# Designing an antibody Fv against a Ner DNA-binding protein

The target is the Ner winged helix-turn-helix DNA-binding domain-containing protein from Oceanospirillaceae.

Target sequence (residues unprefixed): MSKTISAHSVQDDWSRQRVLFAVRDKGISFAELARRHGYQNPRTLYNVFYAPYPKAQKIIADFLEVNPEEIWPSRYQAGFAA

Starting Fv (heavy H: and light L:, each numbered sequentially): VH: EVQLVESGGGLVQPKGSLKLSCATSGFSLSDGFAHWVRQAPGKDLEWVARILSKANSYATYYAASVKDRITISRDDSQSMLYLEMNSLRSEDTAMYYCVRSGKSESGKYQIFWGQGTTLTVSS VL: EIQMTQTTSSLSASLGDRVTISCRASQDIYGFLNWYQQQPDGAVKLLIYYTNRLQSGVPSRFSGSGSGTDYSLTITNLEQEDIATYFCQQHFGSVYTFGGGTKLEIK

Here is the predicted structure of the unmutated complex.
Amino acid sequence: MSKTISAHSVQDDWSRQRVLFAVRDKGISFAELARRHGYQNPRTLYNVFYAPYPKAQKIIADFLEVNPEEIWPSRYQAGFAA
Amino acid sequence: EVQLVESGGGLVQPKGSLKLSCATSGFSLSDGFAHWVRQAPGKDLEWVARILSKANSYATYYAASVKDRITISRDDSQSMLYLEMNSLRSEDTAMYYCVRSGKSESGKYQIFWGQGTTLTVSS
Amino acid sequence: EIQMTQTTSSLSASLGDRVTISCRASQDIYGFLNWYQQQPDGAVKLLIYYTNRLQSGVPSRFSGSGSGTDYSLTITNLEQEDIATYFCQQHFGSVYTFGGGTKLEIK
Repeated sequence: MSKTISAHSVQDDWSRQRVLFAVRDKGISFAELARRHGYQNPRTLYNVFYAPYPKAQKIIADFLEVNPEEIWPSRYQAGFAA
Repeated sequence: EVQLVESGGGLVQPKGSLKLSCATSGFSLSDGFAHWVRQAPGKDLEWVARILSKANSYATYYAASVKDRITISRDDSQSMLYLEMNSLRSEDTAMYYCVRSGKSESGKYQIFWGQGTTLTVSS
Repeated sequence: EIQMTQTTSSLSASLGDRVTISCRASQDIYGFLNWYQQQPDGAVKLLIYYTNRLQSGVPSRFSGSGSGTDYSLTITNLEQEDIATYFCQQHFGSVYTFGGGTKLEIK
């Protein structure tokens, strides 16, 4: 994989609290979002906050109606292969 | 090419019922959210309802002004969106737009609007 | 529900001008703000999503900015085709709301 210089650090990413607030203001808890997507244990969806987790990133971003690179810019860089 | 085409509008009596339809093409409906937005003559745009994707259990949300009189629904296999309205009032007179939000084929978040269909509630 | 206010209901400007349309939310909406253009015939399209992301096919003379409760749409080098009404819309809450619109006319 070709190495490129990252334009963003994890400090540019939304905080966990900001993500949780955004989901709540859409009318459900983070745990309920997880259950809707088939997670028996909602803690599994929380793993998104600790490491890159493309499936969870898509679930959250789609629910919030934004692209996931708006929430986790450090995880979406030029030259990064998916 | 992306298209959303509303139909089923017309003239109805107060307290009547009507079901609006929206045929979609040129994109995958199944991954997106769908909305209805209305605009009374000379007035602001008003969001009416949305229905989420299958992955979100088709959850629905309604504006308070229409709650309990309106049902949004979708049929992903036929690429159709619907708005069923009951107990119609004169203030429901408007142009009704169907709207799809979600990722395009390019992977970017996009929002597509239909051309609208007119509902007139006579008094 | 979150109220969106566009205090300027109509605006007149000349071809080639720079105009700015303002939109204020009743609470922080964290950048969940879209801009739409409605043509005189009623057709609506998205211009800007999430504060400042330009939609495909929209001229680069359109731009968006803002944060918190205060947002704006800027149009530079105004052209005849820009005669339209411009609406802001928030999608932070569970109930979405639009501003009252700003009608742009060319002198």

All structures and binding effects here are inferred by computation, not observed in experiments.

## Trial 1

H:Arg50Lys is paired with L:Tyr50Pro. The arginine sits near the target's like-charged Lys26, while the CDR-L2 tyrosine rests against Trp14, Val66 and Glu70. The pair is predicted to be damaging, so the starting design remains the parent. H:Lys50 gains a salt bridge to Glu65, but L:Pro50 touches only Glu70. Losing the ring's hydrophobic contacts probably outweighs the gain.

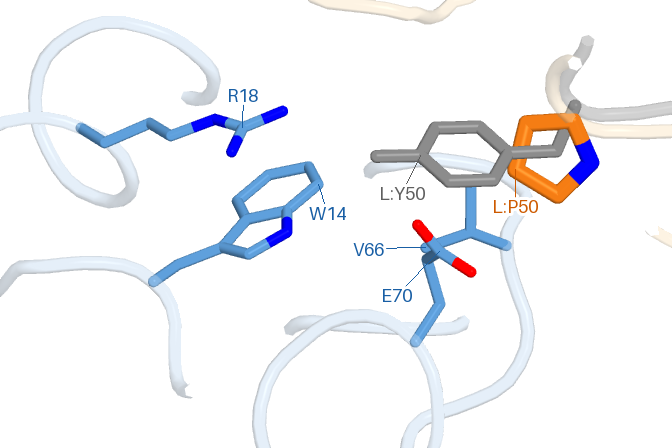
L:Tyr50Pro (old side chain gray, new orange) beside target Trp14, Arg18, Val66 and Glu70 (blue). Here and below, any dashes link polar atoms that lie close in one sampled model; the text goes by what most predictions agree on, which may be fewer bonds.

## Trial 2

H:Ser57Tyr enlarges a CDR-H2 residue that grazes Arg36, and L:Tyr50Ile replaces the ring lying on Trp14, Val66 and Glu70. Together they are predicted to be damaging. The complex cannot be modelled reliably, so no contacts explain the result.

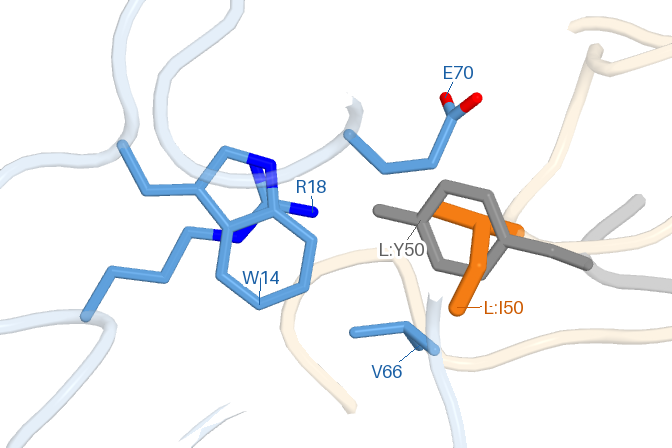
L:Tyr50Ile with target Trp14, Arg18, Val66 and Glu70.

## Trial 3

L:Tyr50Ile now accompanies L:Gly93Lys, at a CDR-L3 glycine that brushes Asp25 and Lys26. This combination is also predicted to be damaging, and its binding geometry is uncertain. Suspicion falls on the shared isoleucine, although it is never tested alone.

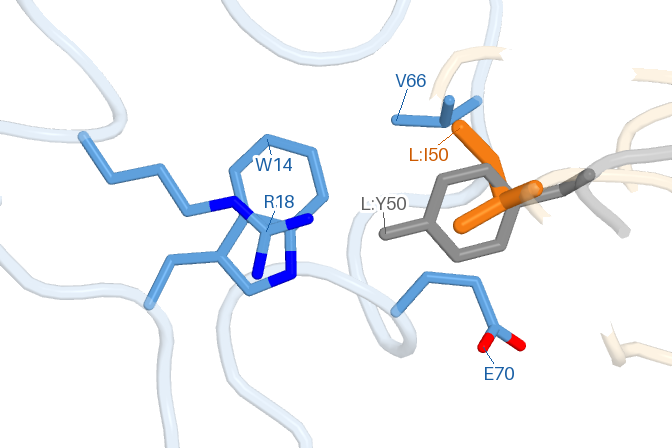
L:Tyr50Ile near target Trp14, Arg18, Val66 and Glu70.

## Trial 4

H:Ser57Trp replaces the serine beside Arg36, and L:Phe92Leu shrinks a CDR-L3 side chain touching Ala22 and Asp25. Predicted to be advantageous, both enter the parent.

H:Trp57 spreads across Ile28, Leu33, Arg36 and Phe63, while L:Leu92 keeps only Asp25. Hydrogen bonds appear from H:Asn56 to His37 and from the L:Gly93 backbone to Lys26. The large indole plausibly helps by covering a mostly hydrophobic patch beyond serine's reach, though its contribution is not isolated.

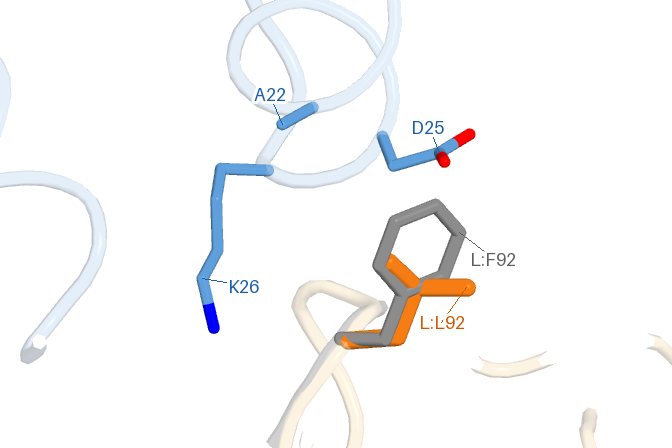
L:Phe92Leu with target Ala22, Asp25 and Lys26.

## Trial 5

H:Arg50Ser removes the positive charge near Lys26, and L:Phe32Leu replaces a CDR-L1 ring contacting Trp14, Leu64 and Val66. The substitutions are predicted to be tolerated, with no net gain, and the parent stays. H:Ser50 makes no lasting contact, and L:Leu32 loses Leu64. Reduced repulsion and new Trp14 contacts from L:Tyr30 and L:Tyr50 may compensate.

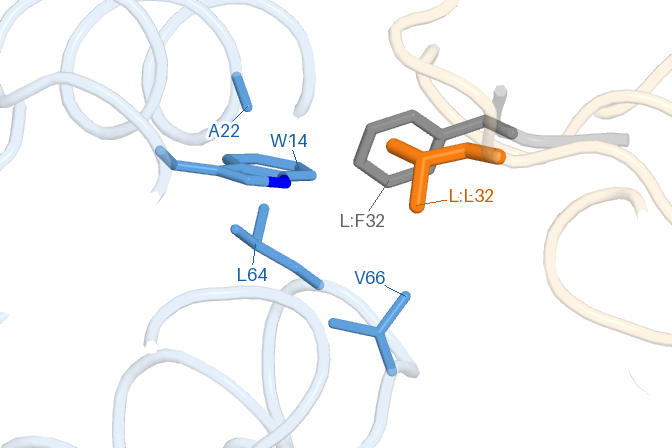
L:Phe32Leu among target Trp14, Ala22, Leu64 and Val66.

## Trial 6

H:Trp57Asp exchanges the indole on the Ile28 and Phe63 patch for a short acid, while H:Ser101Asn alters a CDR-H3 hydrogen-bond partner of Glu65. The result is predicted to be strongly damaging. H:Asn101 keeps its bond, but H:Asp57 only skims Arg36, and the H:Asn56–His37 and H:Tyr109–Glu65 hydrogen bonds disappear. Uncovering the hydrophobic patch is the likeliest cost.

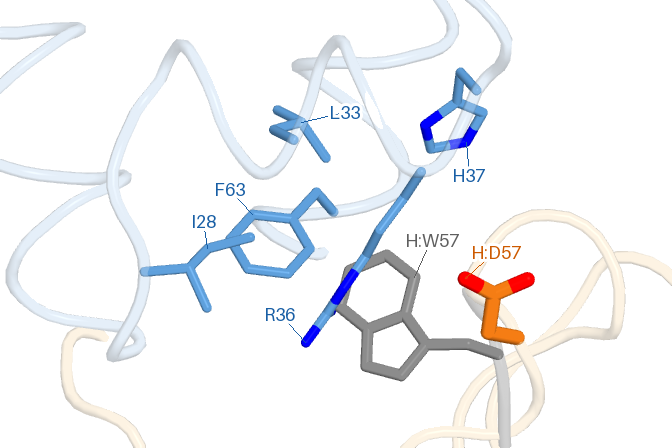
H:Trp57Asp with target Ile28, Leu33, Arg36, His37 and Phe63.

## Trial 7

H:Asn56Thr in CDR-H2 and L:Tyr49Glu in the framework replace residues that hydrogen-bond to His37 and Asn67, respectively. They are predicted to be severely damaging. No dependable structure emerges, though a new acid might be repelled by the acidic residues around Asn67.

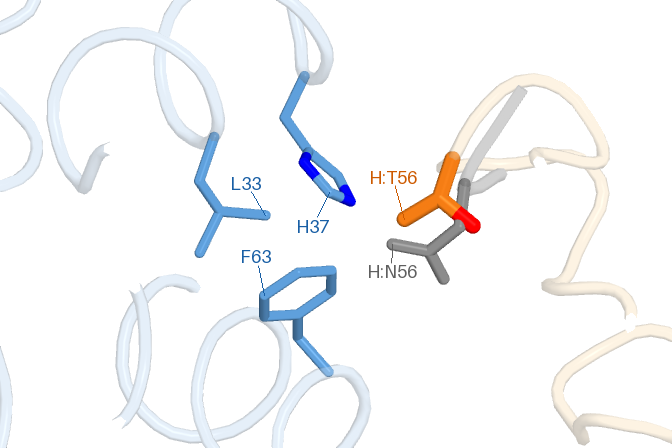
H:Asn56Thr beside target Leu33, His37 and Phe63.

## Trial 8

This trial combines H:Leu52Val, L:Tyr30His and L:Ser94Trp. In the parent, H:Leu52 touches Phe63, the L:Tyr30 backbone hydrogen-bonds to Arg18, and L:Ser94 lies against Lys26 while pairing backbone to backbone with Asp25. The trio is predicted to be strongly damaging.

L:His30 retains its bond, but the shorter H:Val52 loses Phe63. The backbone bonds from L:94 to Asp25 and L:Gly93 to Lys26 also vanish, suggesting that tryptophan's bulk disturbs the fit of CDR-L3.

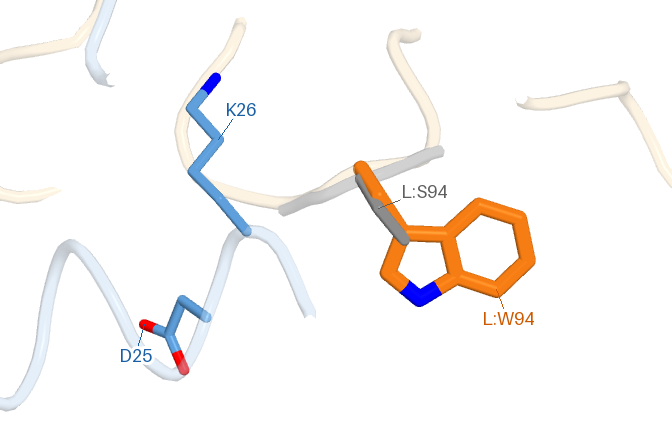
L:Ser94Trp with target Asp25 and Lys26.

## Trial 9

H:Phe33Ile replaces a CDR-H1 ring lying over Asp62, Phe63 and Glu65, and L:Arg53Tyr replaces the CDR-L2 salt-bridge partner of Glu70. The predicted effect is highly damaging. The variant cannot be placed with confidence, so losing the ring, the charge or both could be responsible.

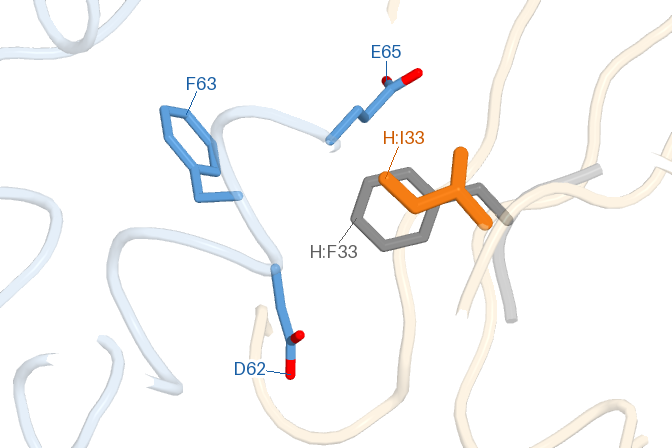
H:Phe33Ile near target Asp62, Phe63 and Glu65.

## Trial 10

H:Asn56Leu and H:Tyr109Leu remove side chains that hydrogen-bond to His37 and Glu65, respectively. This pair is predicted to be tolerated, roughly matching the parent, and is not kept. H:Leu56 nestles against Arg36, His37 and Phe63, H:Leu109 still touches Glu65, and H:Lys103 gains a salt bridge to Asp62. These contacts and new backbone bonds seem to balance the losses.

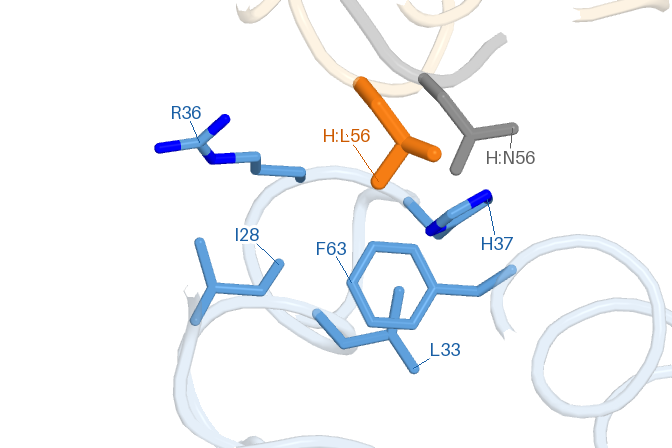
H:Asn56Leu with target Ile28, Leu33, Arg36, His37 and Phe63.

## Trial 11

H:Phe33Lys, L:Arg53Tyr and L:Ser94Arg change the ring over Phe63, the salt bridge to Glu70 and the serine beside Asp25 and Lys26. Jointly they are predicted to be severely damaging. Their new contacts are uncertain, but all three positions also feature in earlier damaging combinations.

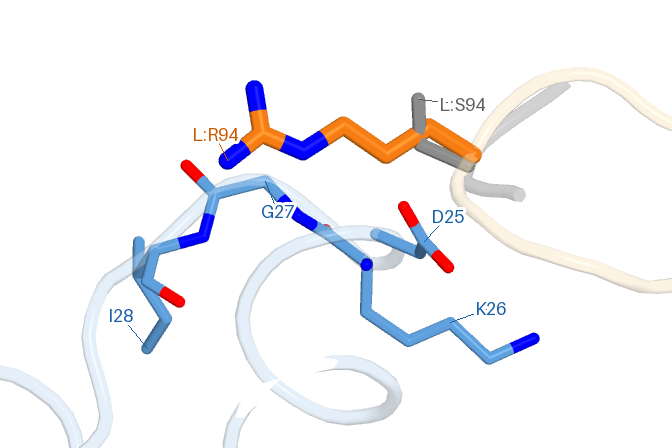
L:Ser94Arg, overlaid on the parent's pose, with target Asp25, Lys26, Gly27 and Ile28.

## Trial 12

The substitutions are H:Tyr109Met, L:Gly31Lys and L:Tyr50Trp. H:Tyr109 hydrogen-bonds to Glu65, L:Gly31 has no regular target partner, and L:Tyr50 covers Trp14, Val66 and Glu70 while bonding to Arg18. The set is predicted to be advantageous and is carried forward.

L:Trp50 covers the same three residues and now hydrogen-bonds to Glu70. H:Met109 makes only glancing contacts, L:Lys31 makes no steady ones, and L:Tyr49 loses its bond to Asn67. The indole, offering both a broad face and a hydrogen-bond donor, is a plausible but unproven source of the gain.

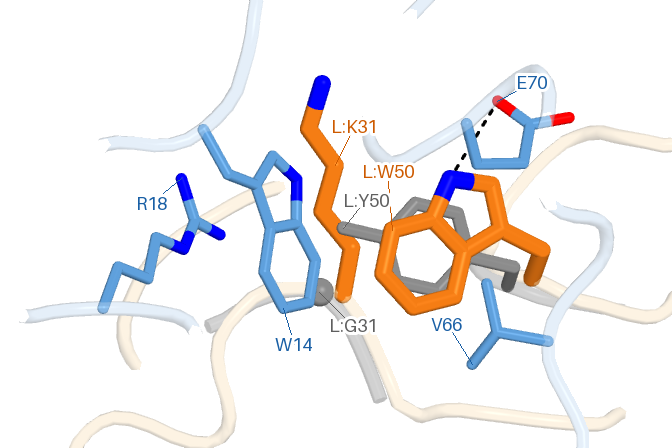
L:Tyr50Trp and L:Gly31Lys with target Trp14, Arg18, Val66 and Glu70.

## Trial 13

H:Ala34Met in CDR-H1 and H:Ser104Gly in CDR-H3 alter residues without persistent target contacts. They are predicted to be tolerated but neutral, leaving the parent unchanged. Neither new residue engages the target, and contacts gained elsewhere, including an H:Lys108–Glu69 salt bridge, bring no evident benefit.

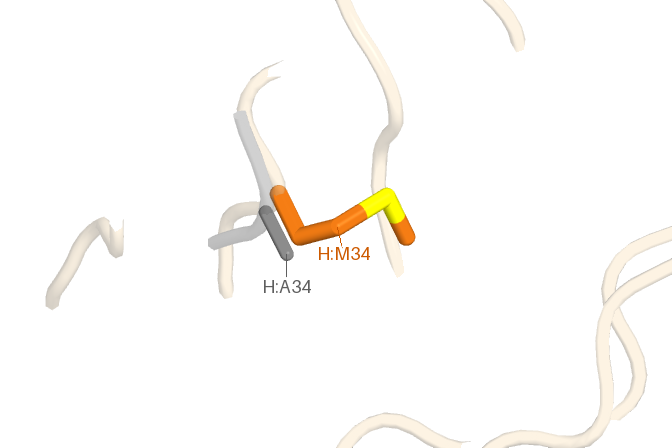
H:Ala34Met, with no target residue near enough to draw.

## Trial 14

H:Trp57Asn removes an indole that in this parent rests on Arg36, and L:Trp50Tyr reverts the one bonded to Glu70. Replacing both is predicted to be damaging. H:Asn57 scarcely reaches Arg36, while L:Tyr50 preserves the packing without the hydrogen bond. Either loss could matter.

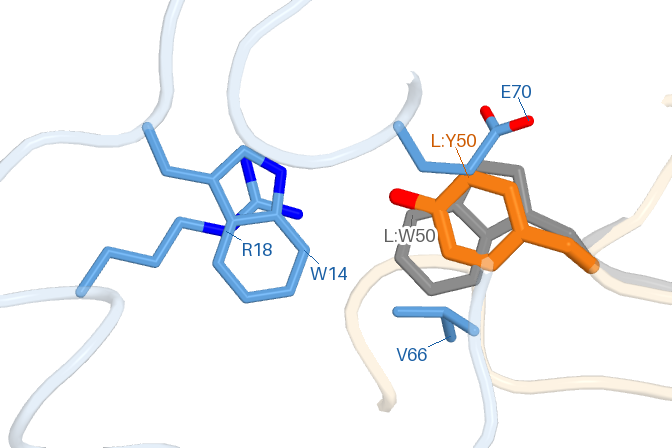
L:Trp50Tyr beside target Trp14, Arg18, Val66 and Glu70.

## Trial 15

H:Ser101Tyr enlarges the serine bonded to Glu65, and L:Tyr30Asp replaces a CDR-L1 residue that meets Arg18 through packing and a backbone bond. The change is predicted to be strongly damaging. L:Asp30 trades that bond for a salt bridge, H:Tyr101 touches Glu65 without hydrogen-bonding, and L:Trp50 loses its bond to Glu70. New charge pairs, including H:Arg50–Glu65, apparently cannot offset these losses.

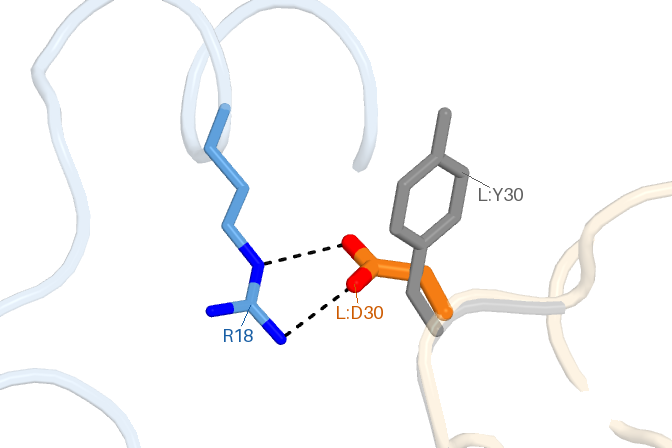
L:Tyr30Asp with target Arg18.

## Trial 16

H:Lys103Arg comes with L:Gln55Tyr. The CDR-H3 lysine forms a salt bridge with Asp62, bonds to the Val66 backbone and touches Asn67, whereas the CDR-L2 glutamine has no stable target contact. The pair is predicted to be advantageous and is adopted.

H:Arg103 keeps the salt bridge, lies along Ala61, Asp62 and Pro68, and hydrogen-bonds to Asn67. Nearby, H:Glu105 pairs with Lys58. Since L:Tyr55 also lacks steady contact, arginine's longer reach and flat guanidinium group are the likelier explanation.

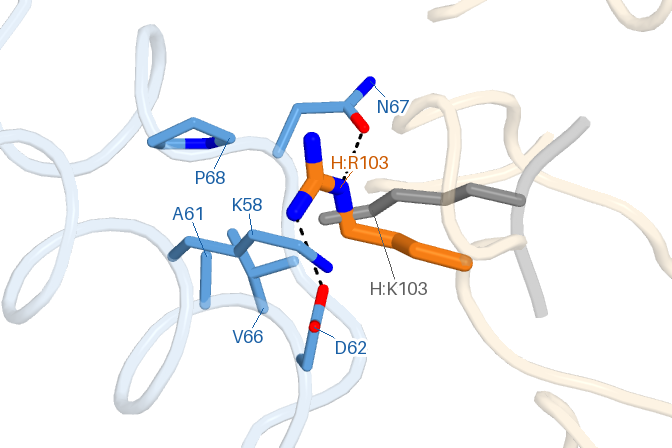
H:Lys103Arg among target Lys58, Ala61, Asp62, Val66, Asn67 and Pro68.

## Final design

The best design comes from trial 16 and is predicted to bind far better than the start. It carries H:Ser57Trp, H:Lys103Arg, H:Tyr109Met, L:Gly31Lys, L:Tyr50Trp, L:Gln55Tyr and L:Phe92Leu.

Final sequence: VH: EVQLVESGGGLVQPKGSLKLSCATSGFSLSDGFAHWVRQAPGKDLEWVARILSKANWYATYYAASVKDRITISRDDSQSMLYLEMNSLRSEDTAMYYCVRSGRSESGKMQIFWGQGTTLTVSS VL: EIQMTQTTSSLSASLGDRVTISCRASQDIYKFLNWYQQQPDGAVKLLIYWTNRLYSGVPSRFSGSGSGTDYSLTITNLEQEDIATYFCQQHLGSVYTFGGGTKLEIK

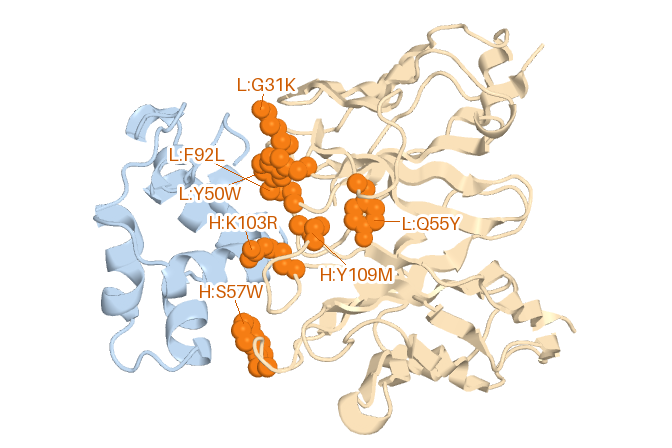
The final complex, with the target pale blue, the binder pale orange and substituted side chains as orange spheres.

## What this target wants

The predictions favor large aromatics on two mostly hydrophobic patches: H:Trp57 over Ile28, Leu33, Arg36 and Phe63, and L:Trp50 over Trp14 and Val66, bonding to Glu70. H:Phe33 and H:Leu52 add cover around Phe63.

They also favor arginines facing acids, with H:Arg103 at Asp62 and L:Arg53 at Glu70. Small residues appear to suit the close hydrogen bonds, with H:Ser101 at Glu65, L:Gly93 at Lys26 and L:Ser94 at Asp25. L:Tyr96, never varied, links Lys26 and Glu65. H:50, H:109 and L:32 look more permissive.

Because substitutions always come in groups, each preference is an inference. On that basis, avoid stripping the rings from H:33, H:57 or L:50, adding bulk at H:101 or L:94, placing an acid at L:49, or sacrificing established hydrogen bonds for an extra salt bridge.